The target is a bacterial four-helix bundle protein. The site addressed here lies on its helical surface, mostly along the helix nearest the C-terminus, with contributions from neighboring helices.

Target sequence: MSEVERLLVKSFDFSVRITELIKYLERENKSFPLSGRLLECAAGIGVCMKQAASAGSMSFETNQKALSYASEAEYLLELMEKTEYLTEKQSRPILGDCRGLMSAIAALNIKQKGKD

The starting design was a 76-residue minibinder that met this site with its second and third helices and the loop between them.

Starting binder sequence: SNVSGVPLPDLVEEARAIYERLVADGASLEEFSDAFARFFKRHGYLDDDVDPDDNPELKALLETYLRLSAAHQARQ

Computed backbone of the complex, before any changes:
């Protein structure tokens, strides 16, 4: 599986996890006011990965856009923890996924540049 | 030991030195990413079997790169 295809899978799994998180909070009557934006950021990463998969490589601009979405998602998850929409126990694995995705996105761009 | 054979703190220090040079040169974000690609390649981190999910040192260096890149972006 190519690096871009692996990231496509990883980014989709992250979007699923964010969707499940939002559904969980709704069931608990703890709707986070910026949940819609969080989901948009998660989906935005996936869209960037889909564009890269279609192109067969990731442009620097698309890579930076994906990192920007991931950084905003990280911020919102940290805010949810700090404002007690999530406990630290709940946020830790999701933040881990987000940060792992950020590292993988950065690695893709770096590896593509190194192969040229 | 690590992939490069160089202790992680020395690699972080080298990364910061690259950052300082790029800032002094007024490098674009793309030039920044080019320089760090060479850094990672020089130290063996671009091999296909080296994955940040399985390599804590690579993950730490990528986090350092991301923080330095963000700092550079904020100055522009």
């Amino acid at each position: 599986m190519s690096e871009v295809e692996r990231l496509l899978v990883k980014s989709f799994d992250f979007s699923v996890r964010i969707t499940e998180l939002i559904k969980y909070l709704e069931r608990e009557n703890k709707s986070f006011p910026l949940s819609g934006r969080l989901l948009e950021c998660a989906a935005g990463i996936g869209v960037c990965m889909k564009q890269a998969a279609s192109a067969g490589s990731m442009s620097f601009e698309t890579n930076q856009k994906a990192l920007s979405y991931a950084s905003e998602a990280e911020y919102l998850l940290e805010l949810m923890e700090k404002t007690e929409y999530l406990t630290e126990k709940q946020s830790r694995p999701i933040l881990g996924d987000c940060r792992g995705l950020m590292s993988a996105i950065a690695a893709l761009n770096i590896k593509q540049k190194g192969k040229d | 030991s690590n992939v490069s054979g160089v202790p992680l703190p020395d690699l972080v220090e080298e990364a910061r030195a690259i950052y300082e040079r790029l800032v002094a040169d007024g490098a674009s974000l793309e030039e920044f990413s080019d320089a760090f690609a060479r850094f990672f390649k020089r130290h063996g981190y671009l091999d296909d079997d080296v994955d940040p999910d399985d390599n804590p040192e690579l993950k730490a260096l990528l986090e350092t790169y991301l923080r330095l890149s963000a700092a550079h972006q904020a100055r522009q």

Everything said here about structures and binding was computed, not measured. Each step applied one or two substitutions to the running best and compared the variant with it. Substitutions always refer to the binder.

The first step combined N2K and K59R. N2, in a loop at the binder's N-terminus, had no steady contact with the target, while K59 on helix 3 grazed the target's S103. Binding-wise, the variant was predicted to be improved, and it became the running best. R59 formed a hydrogen bond to S103, K2 made no lasting contact, and the binder's D51 lost its salt bridge to the target's R6. Arginine's longer reach and extra donors may have helped, though the two substitutions were not tested apart.

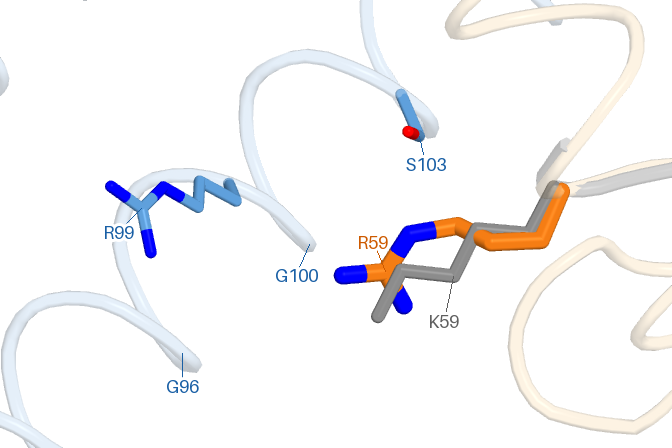
K59R beside the target's G96, R99, G100 and S103, with the old side chain in gray, the new one in orange and target residues in blue. Here and below, any dashes link polar atoms that lie close in one sampled model; the discussion ignores those that don't recur across predictions.

Next came I18V on helix 1 and T64L on helix 3, where neither original residue had a steady hold on the target. For predicted binding, the pair was beneficial and was carried forward. The new residues made no lasting contact either, and R59 lost its hydrogen bond to S103. The contacts did not explain the gain.

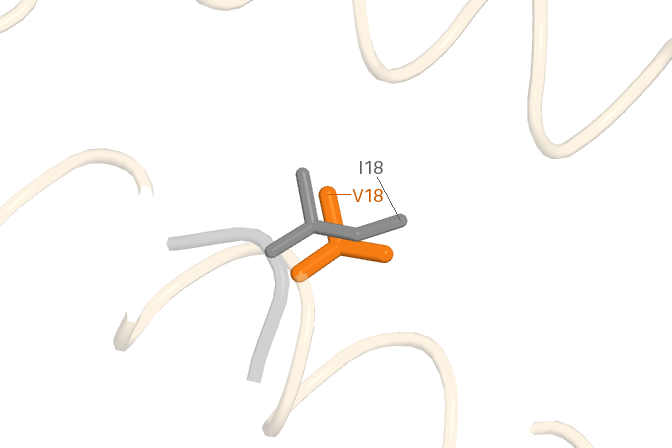
I18V, with no target residue close enough to be drawn.

The third step made two loop substitutions, L46Q and D51P. L46 lay against the target's I110, K111 and G114, while D51 had no stable partner. Modelled binding dropped sharply, and the running best stood. Q46 kept K111 and G114 but lost I110, and P51 made no steady contact. The binder's S33 also switched its hydrogen bond from the target's K113 to N109. A polar amide is probably a poor cover for isoleucine, although proline may also have strained the loop.

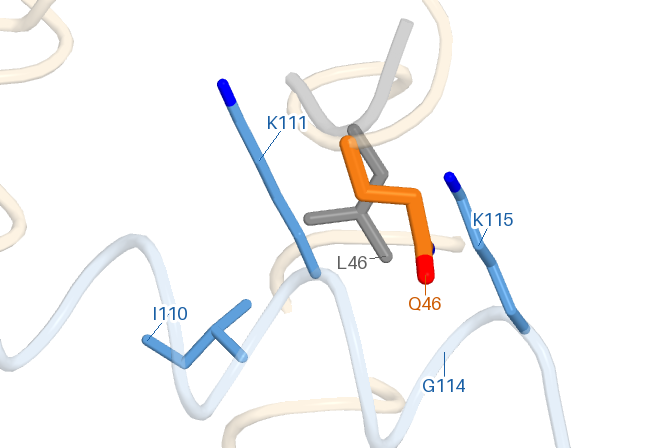
L46Q with the target's I110, K111, G114 and K115.

Step four paired S33N on helix 2 with D47M in the loop. S33 rested against the target's K113 and hydrogen-bonded to it, and D47 only brushed K111. The variant's predicted binding was severely impaired, so it was set aside. N33 left K113, leaning on the target's F60 and bonding to N109, while M47 still only brushed K111. Asparagine may have been too large for serine's spot, and removing an acid near a lysine could have added to the cost.

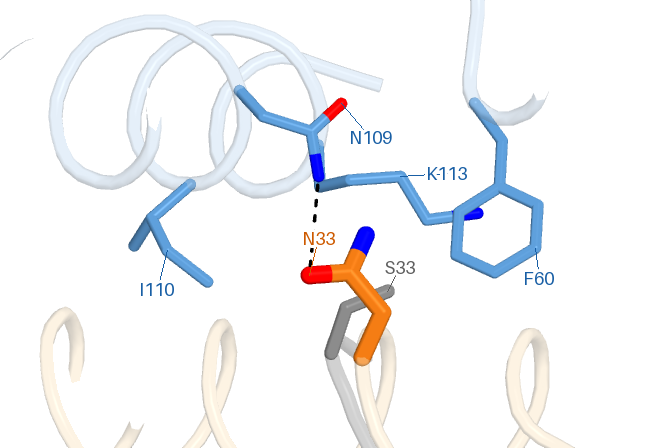
S33N among the target's F60, N109, I110 and K113.

F40H and R59K followed. F40 on helix 2 sat against the target's I110, and R59 skimmed G96, R99, G100 and S103. The combination was computed to be very harmful to binding and was discarded. H40 still met I110, while K59 skimmed only G100 and S103. Histidine is more polar than phenylalanine and likely suited I110 less well, but this step also undid the earlier arginine substitution, so either could have been responsible.

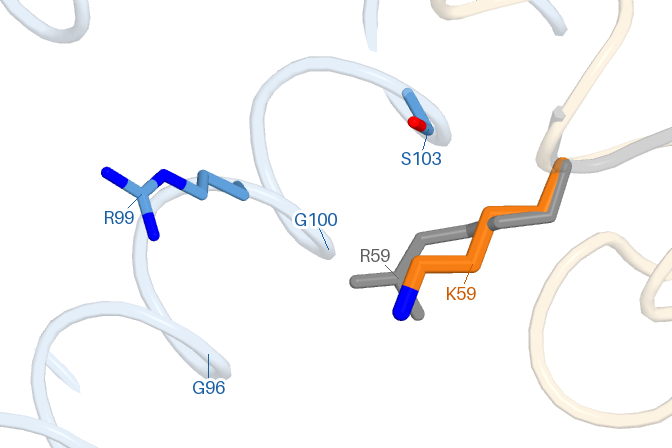
R59K near the target's G96, R99, G100 and S103.

Step six placed E30P and F40G in helix 2. E30 lay against the target's F60 and formed a salt bridge with K113, while F40 covered I110. Predicted binding fell steeply, leaving the running best in place. P30 kept F60 but could not form the salt bridge, and G40 lost I110. The binder's S33 turned from K113 to N109, and its D34 stopped packing against K113. Besides removing contacts, proline and glycine both tend to destabilize helices, which may have compounded the damage.

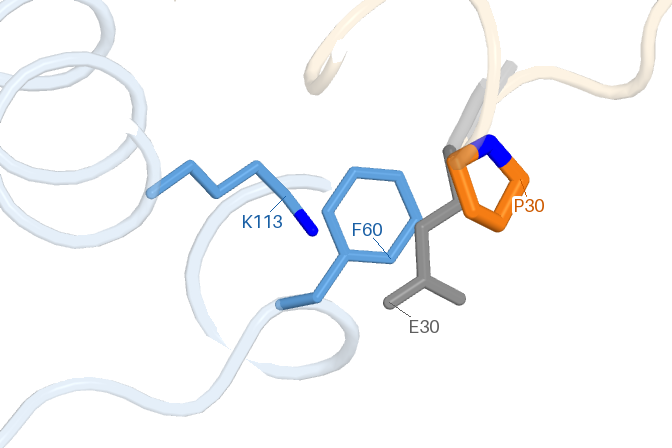
E30P beside the target's F60 and K113.

Then came L29H and L46Y. L29 on helix 2 grazed the target's F60 and Q64, and L46 nestled against I110, K111 and G114. In the model, binding was badly impaired, and the variant was not kept. H29 settled against F60, and Y46 retained leucine's partners while adding a hydrogen bond to the I110 backbone. However, S33 lost its bond to the target's K113, and D34 its packing there. The larger rings may have nudged helix 2 out of position, so that the added contacts came at a price.

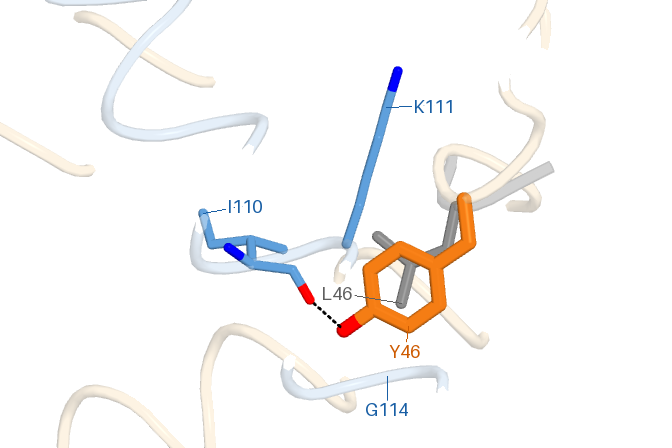
L46Y with the target's I110, K111 and G114.

Step eight was a single substitution, L58F, on helix 3, where the leucine had no consistent contact with the target. It was predicted to benefit binding and joined the running best. F58 reached the target's A107 and K111. The ring probably filled space that leucine could not, covering alanine's methyl group and the hydrocarbon stem of the lysine. With no second substitution involved, the gain could be assigned to this position.

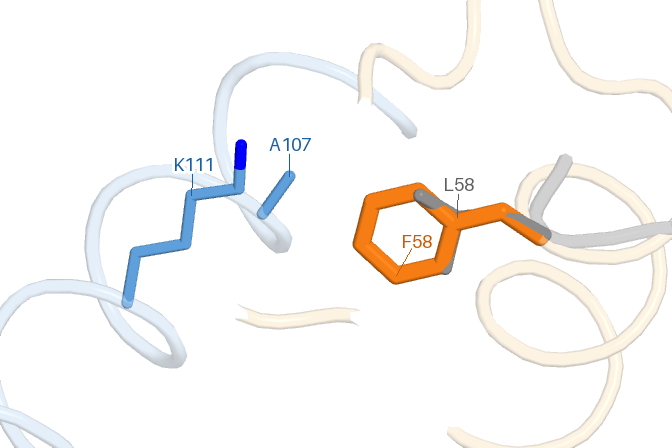
L58F next to the target's A107 and K111.

Step nine combined Y45H in the loop with L62K on helix 3. Y45 made only glancing contact with the target's K111, whereas L62 sat on S103, A106 and A107. Predicted binding dropped drastically, and the running best was retained. The variant could not be placed on the target with confidence, so its contacts were unknown. Burying a charge against that small, largely nonpolar patch is a plausible cause, though Y45H may have contributed.

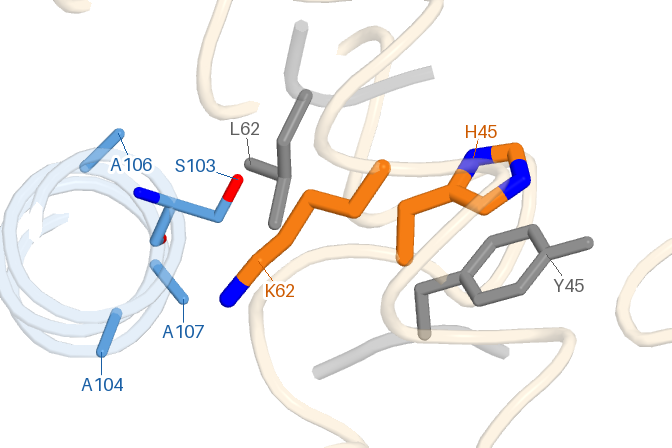
L62K and Y45H, with the variant laid onto the earlier design's pose near the target's S103, A104, A106 and A107.

F36A and D54T came next. F36 on helix 2 just reached the target's I110, and D54 in the loop had no steady contact. Modelled binding was improved, and both were carried forward. Despite being smaller, A36 packed against I110, while T54 made no lasting contact. Elsewhere, packing was lost between the binder's L29 and the target's F60, between D34 and K113, and between A37 and I110. Removing bulk may have let helix 2 settle differently around I110, but the share owed to D54T was unknown.

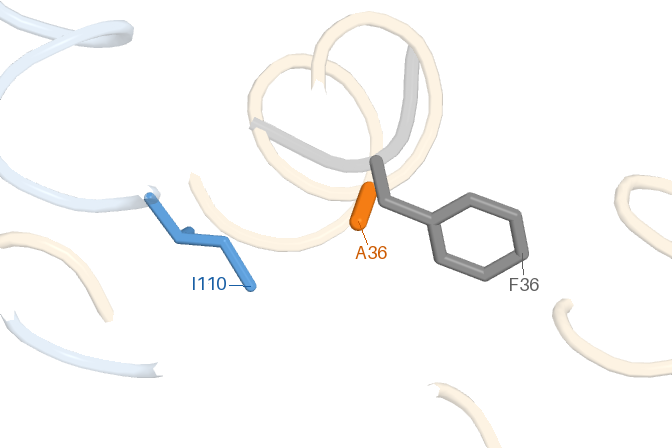
F36A beside the target's I110.

Step eleven tried V50L and F58Y. V50 in the loop hydrogen-bonded through its backbone to the target's K111, and F58 lay on A107 and K111. The pair was essentially inconsequential for predicted binding and was not adopted. Both new residues kept those contacts, while the binder's L29 regained F60 and its P52 lost A107. This made sense, since a backbone bond need not depend on the side chain and tyrosine preserves the aromatic ring.

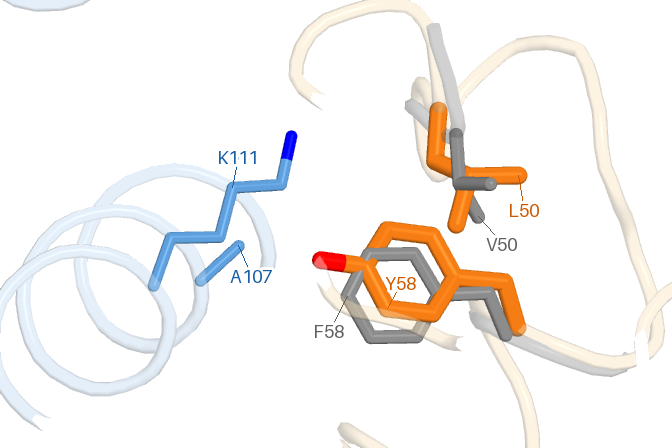
F58Y and V50L with the target's A107 and K111.

Step twelve brought A36L and L66E. A36 touched the target's I110, and L66 on helix 3 lay against L67, M102 and A106. Computed binding dropped a long way, so the variant was rejected. L36 had no steady contact, and E66 kept only A106. Helix 2 rearranged its contacts, with S33 bonding to N109 in place of K113, D34 packing on K113 and A37 on I110. A carboxylate likely fitted poorly beside leucine and methionine, and renewed bulk at position 36 may also have hurt.

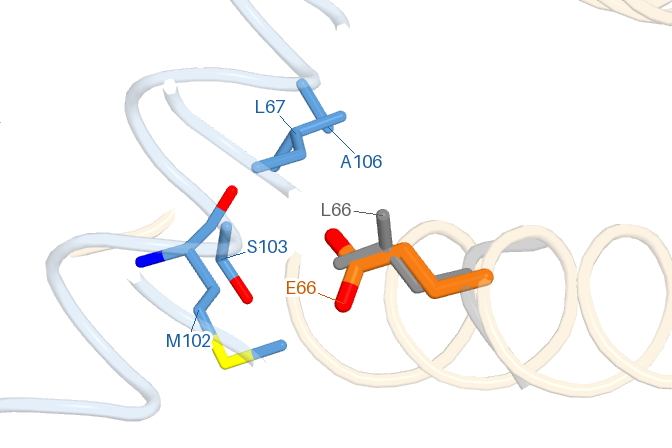
L66E facing the target's L67, M102, S103 and A106.

Y65F was then tested alone. Y65 on helix 3 rested on the target's A106 and I110. Binding was predicted to be impaired, and the tyrosine stayed. F65 held neither contact, the binder's A37 replaced A36 against I110, and S33 again switched from K113 to N109. Only a hydroxyl had been removed, and it had shown no hydrogen bond to the target, so it may have served to position the ring or extend its reach.

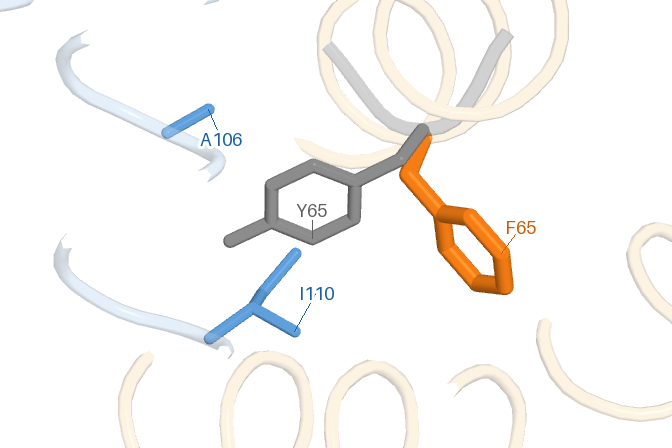
Y65F near the target's A106 and I110.

Step fourteen paired F40A with L66V. F40 covered the target's I110, and L66 spanned L67, M102 and A106. These substitutions were harmful to modelled binding and were dropped. A40 scarcely reached I110, although A37 gained contact with it, and V66 kept only L67. The binder's D47 lost a backbone hydrogen bond to K111, and R59 traded its bond to S103, which had reappeared by then, for one to the G96 backbone. Both replacements were nonpolar but smaller, suggesting that size mattered at one or both positions.

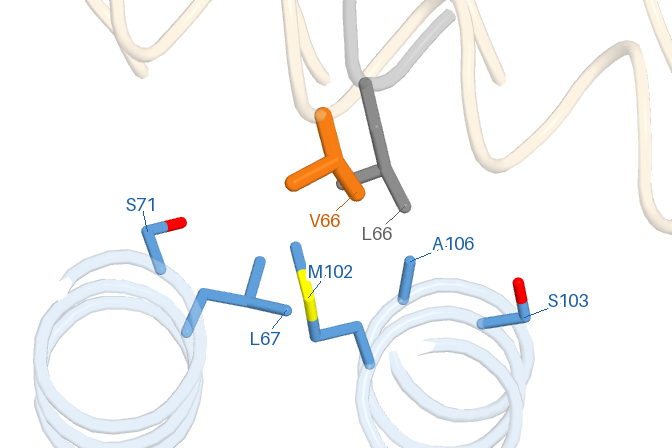
L66V with the target's L67, S71, M102, S103 and A106.

L62I and A70R, both on helix 3, came next. L62 sat on the target's S103, A106 and A107, while A70 had no steady contact. Predicted binding stayed about level, and the running best was unchanged. I62 kept S103 and A107 but lost A106, R70 formed a salt bridge with the target's E74, and R59 packed against S103. Either both substitutions mattered little, or the new contacts offset a poorer fit at position 62.

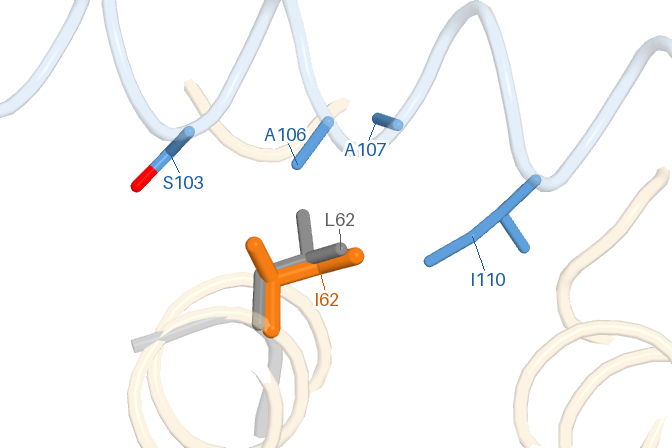
L62I beside the target's S103, A106, A107 and I110.

Step sixteen combined A36I and Y45Q. A36 lay against the target's I110, and Y45 brushed K111. The variant's computed binding was greatly impaired, and it was not kept. I36 only grazed I110, and Q45 made no steady contact. S33 moved from K113 to N109, while D34 packed on K113 and A37 on I110, just as with A36L. That repetition suggested that larger residues at position 36 shifted helix 2, although the loss of Y45 could also have mattered.

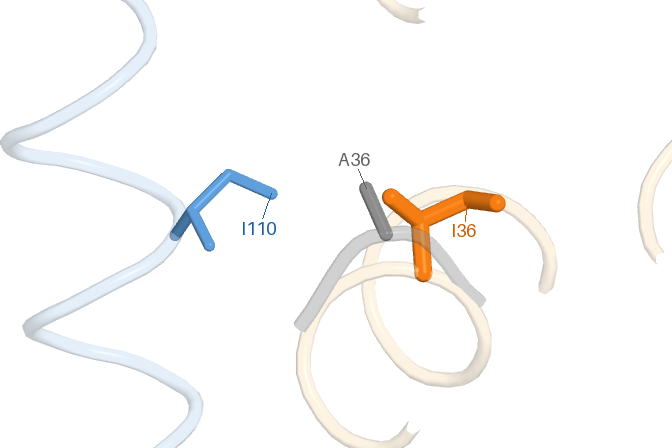
A36I next to the target's I110.

Step seventeen was D34G on helix 2, where D34 formed a salt bridge with the target's K113. For predicted binding it made little difference, and the running best stood. G34 barely reached K113, S33 lost its hydrogen bond to that lysine, and L46 lost contact with I110. The salt bridge appeared dispensable, perhaps because the binder's E30 also paired with K113.

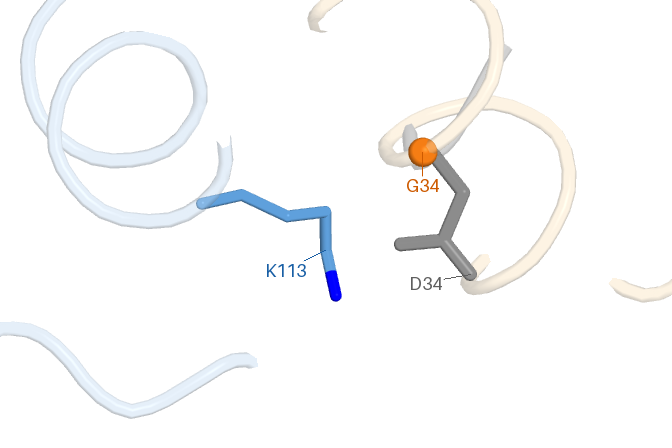
D34G beside the target's K113.

The best design overall was the one from step ten, carrying N2K, I18V, F36A, D54T, L58F, K59R and T64L. It was predicted to bind far better than the starting design, with a confidently modelled interface.

Final binder sequence: SKVSGVPLPDLVEEARAVYERLVADGASLEEFSDAAARFFKRHGYLDDDVDPDTNPEFRALLELYLRLSAAHQARQ

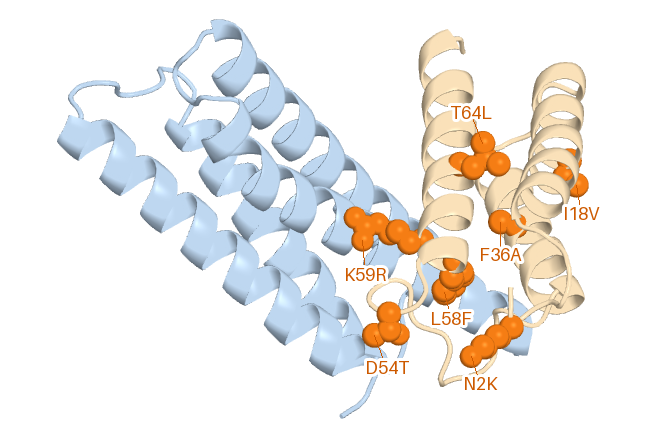
The final complex, with the target in pale blue, the binder in pale orange and side chains that differ from the start as orange spheres.

The predictions favor a binder that surrounds the target's I110 with well-fitted, largely nonpolar side chains: phenylalanine at binder position 40, leucine at 46, tyrosine at 65 and a small alanine at 36. Along helix 3, they favor an aromatic ring at 58 against the target's A107 and K111, leucine or isoleucine at 62 over S103 and A107, and leucine at 66 against L67, M102 and A106. The preferences at 58 and 65 have the firmest support, since the others come from paired substitutions.

Around that core, the favored design meets the target's lysines with polar groups: E30, S33 and D34 at K113, the backbone of D47 and V50 at K111, D48 at K115 and D53 at K10. It also offers R59 to the target's S103. Individual polar contacts can be expendable, as D34 was, and adding one does not guarantee a gain. The predictions argue against charges at 62 or 66, smaller or more polar residues at 40, replacing L46 or Y65, and bulk at 33 or 36. A shift of the binder's hydrogen bond at position 33 from K113 to N109 is also a warning sign, as it accompanied weaker predicted binding whenever it appeared.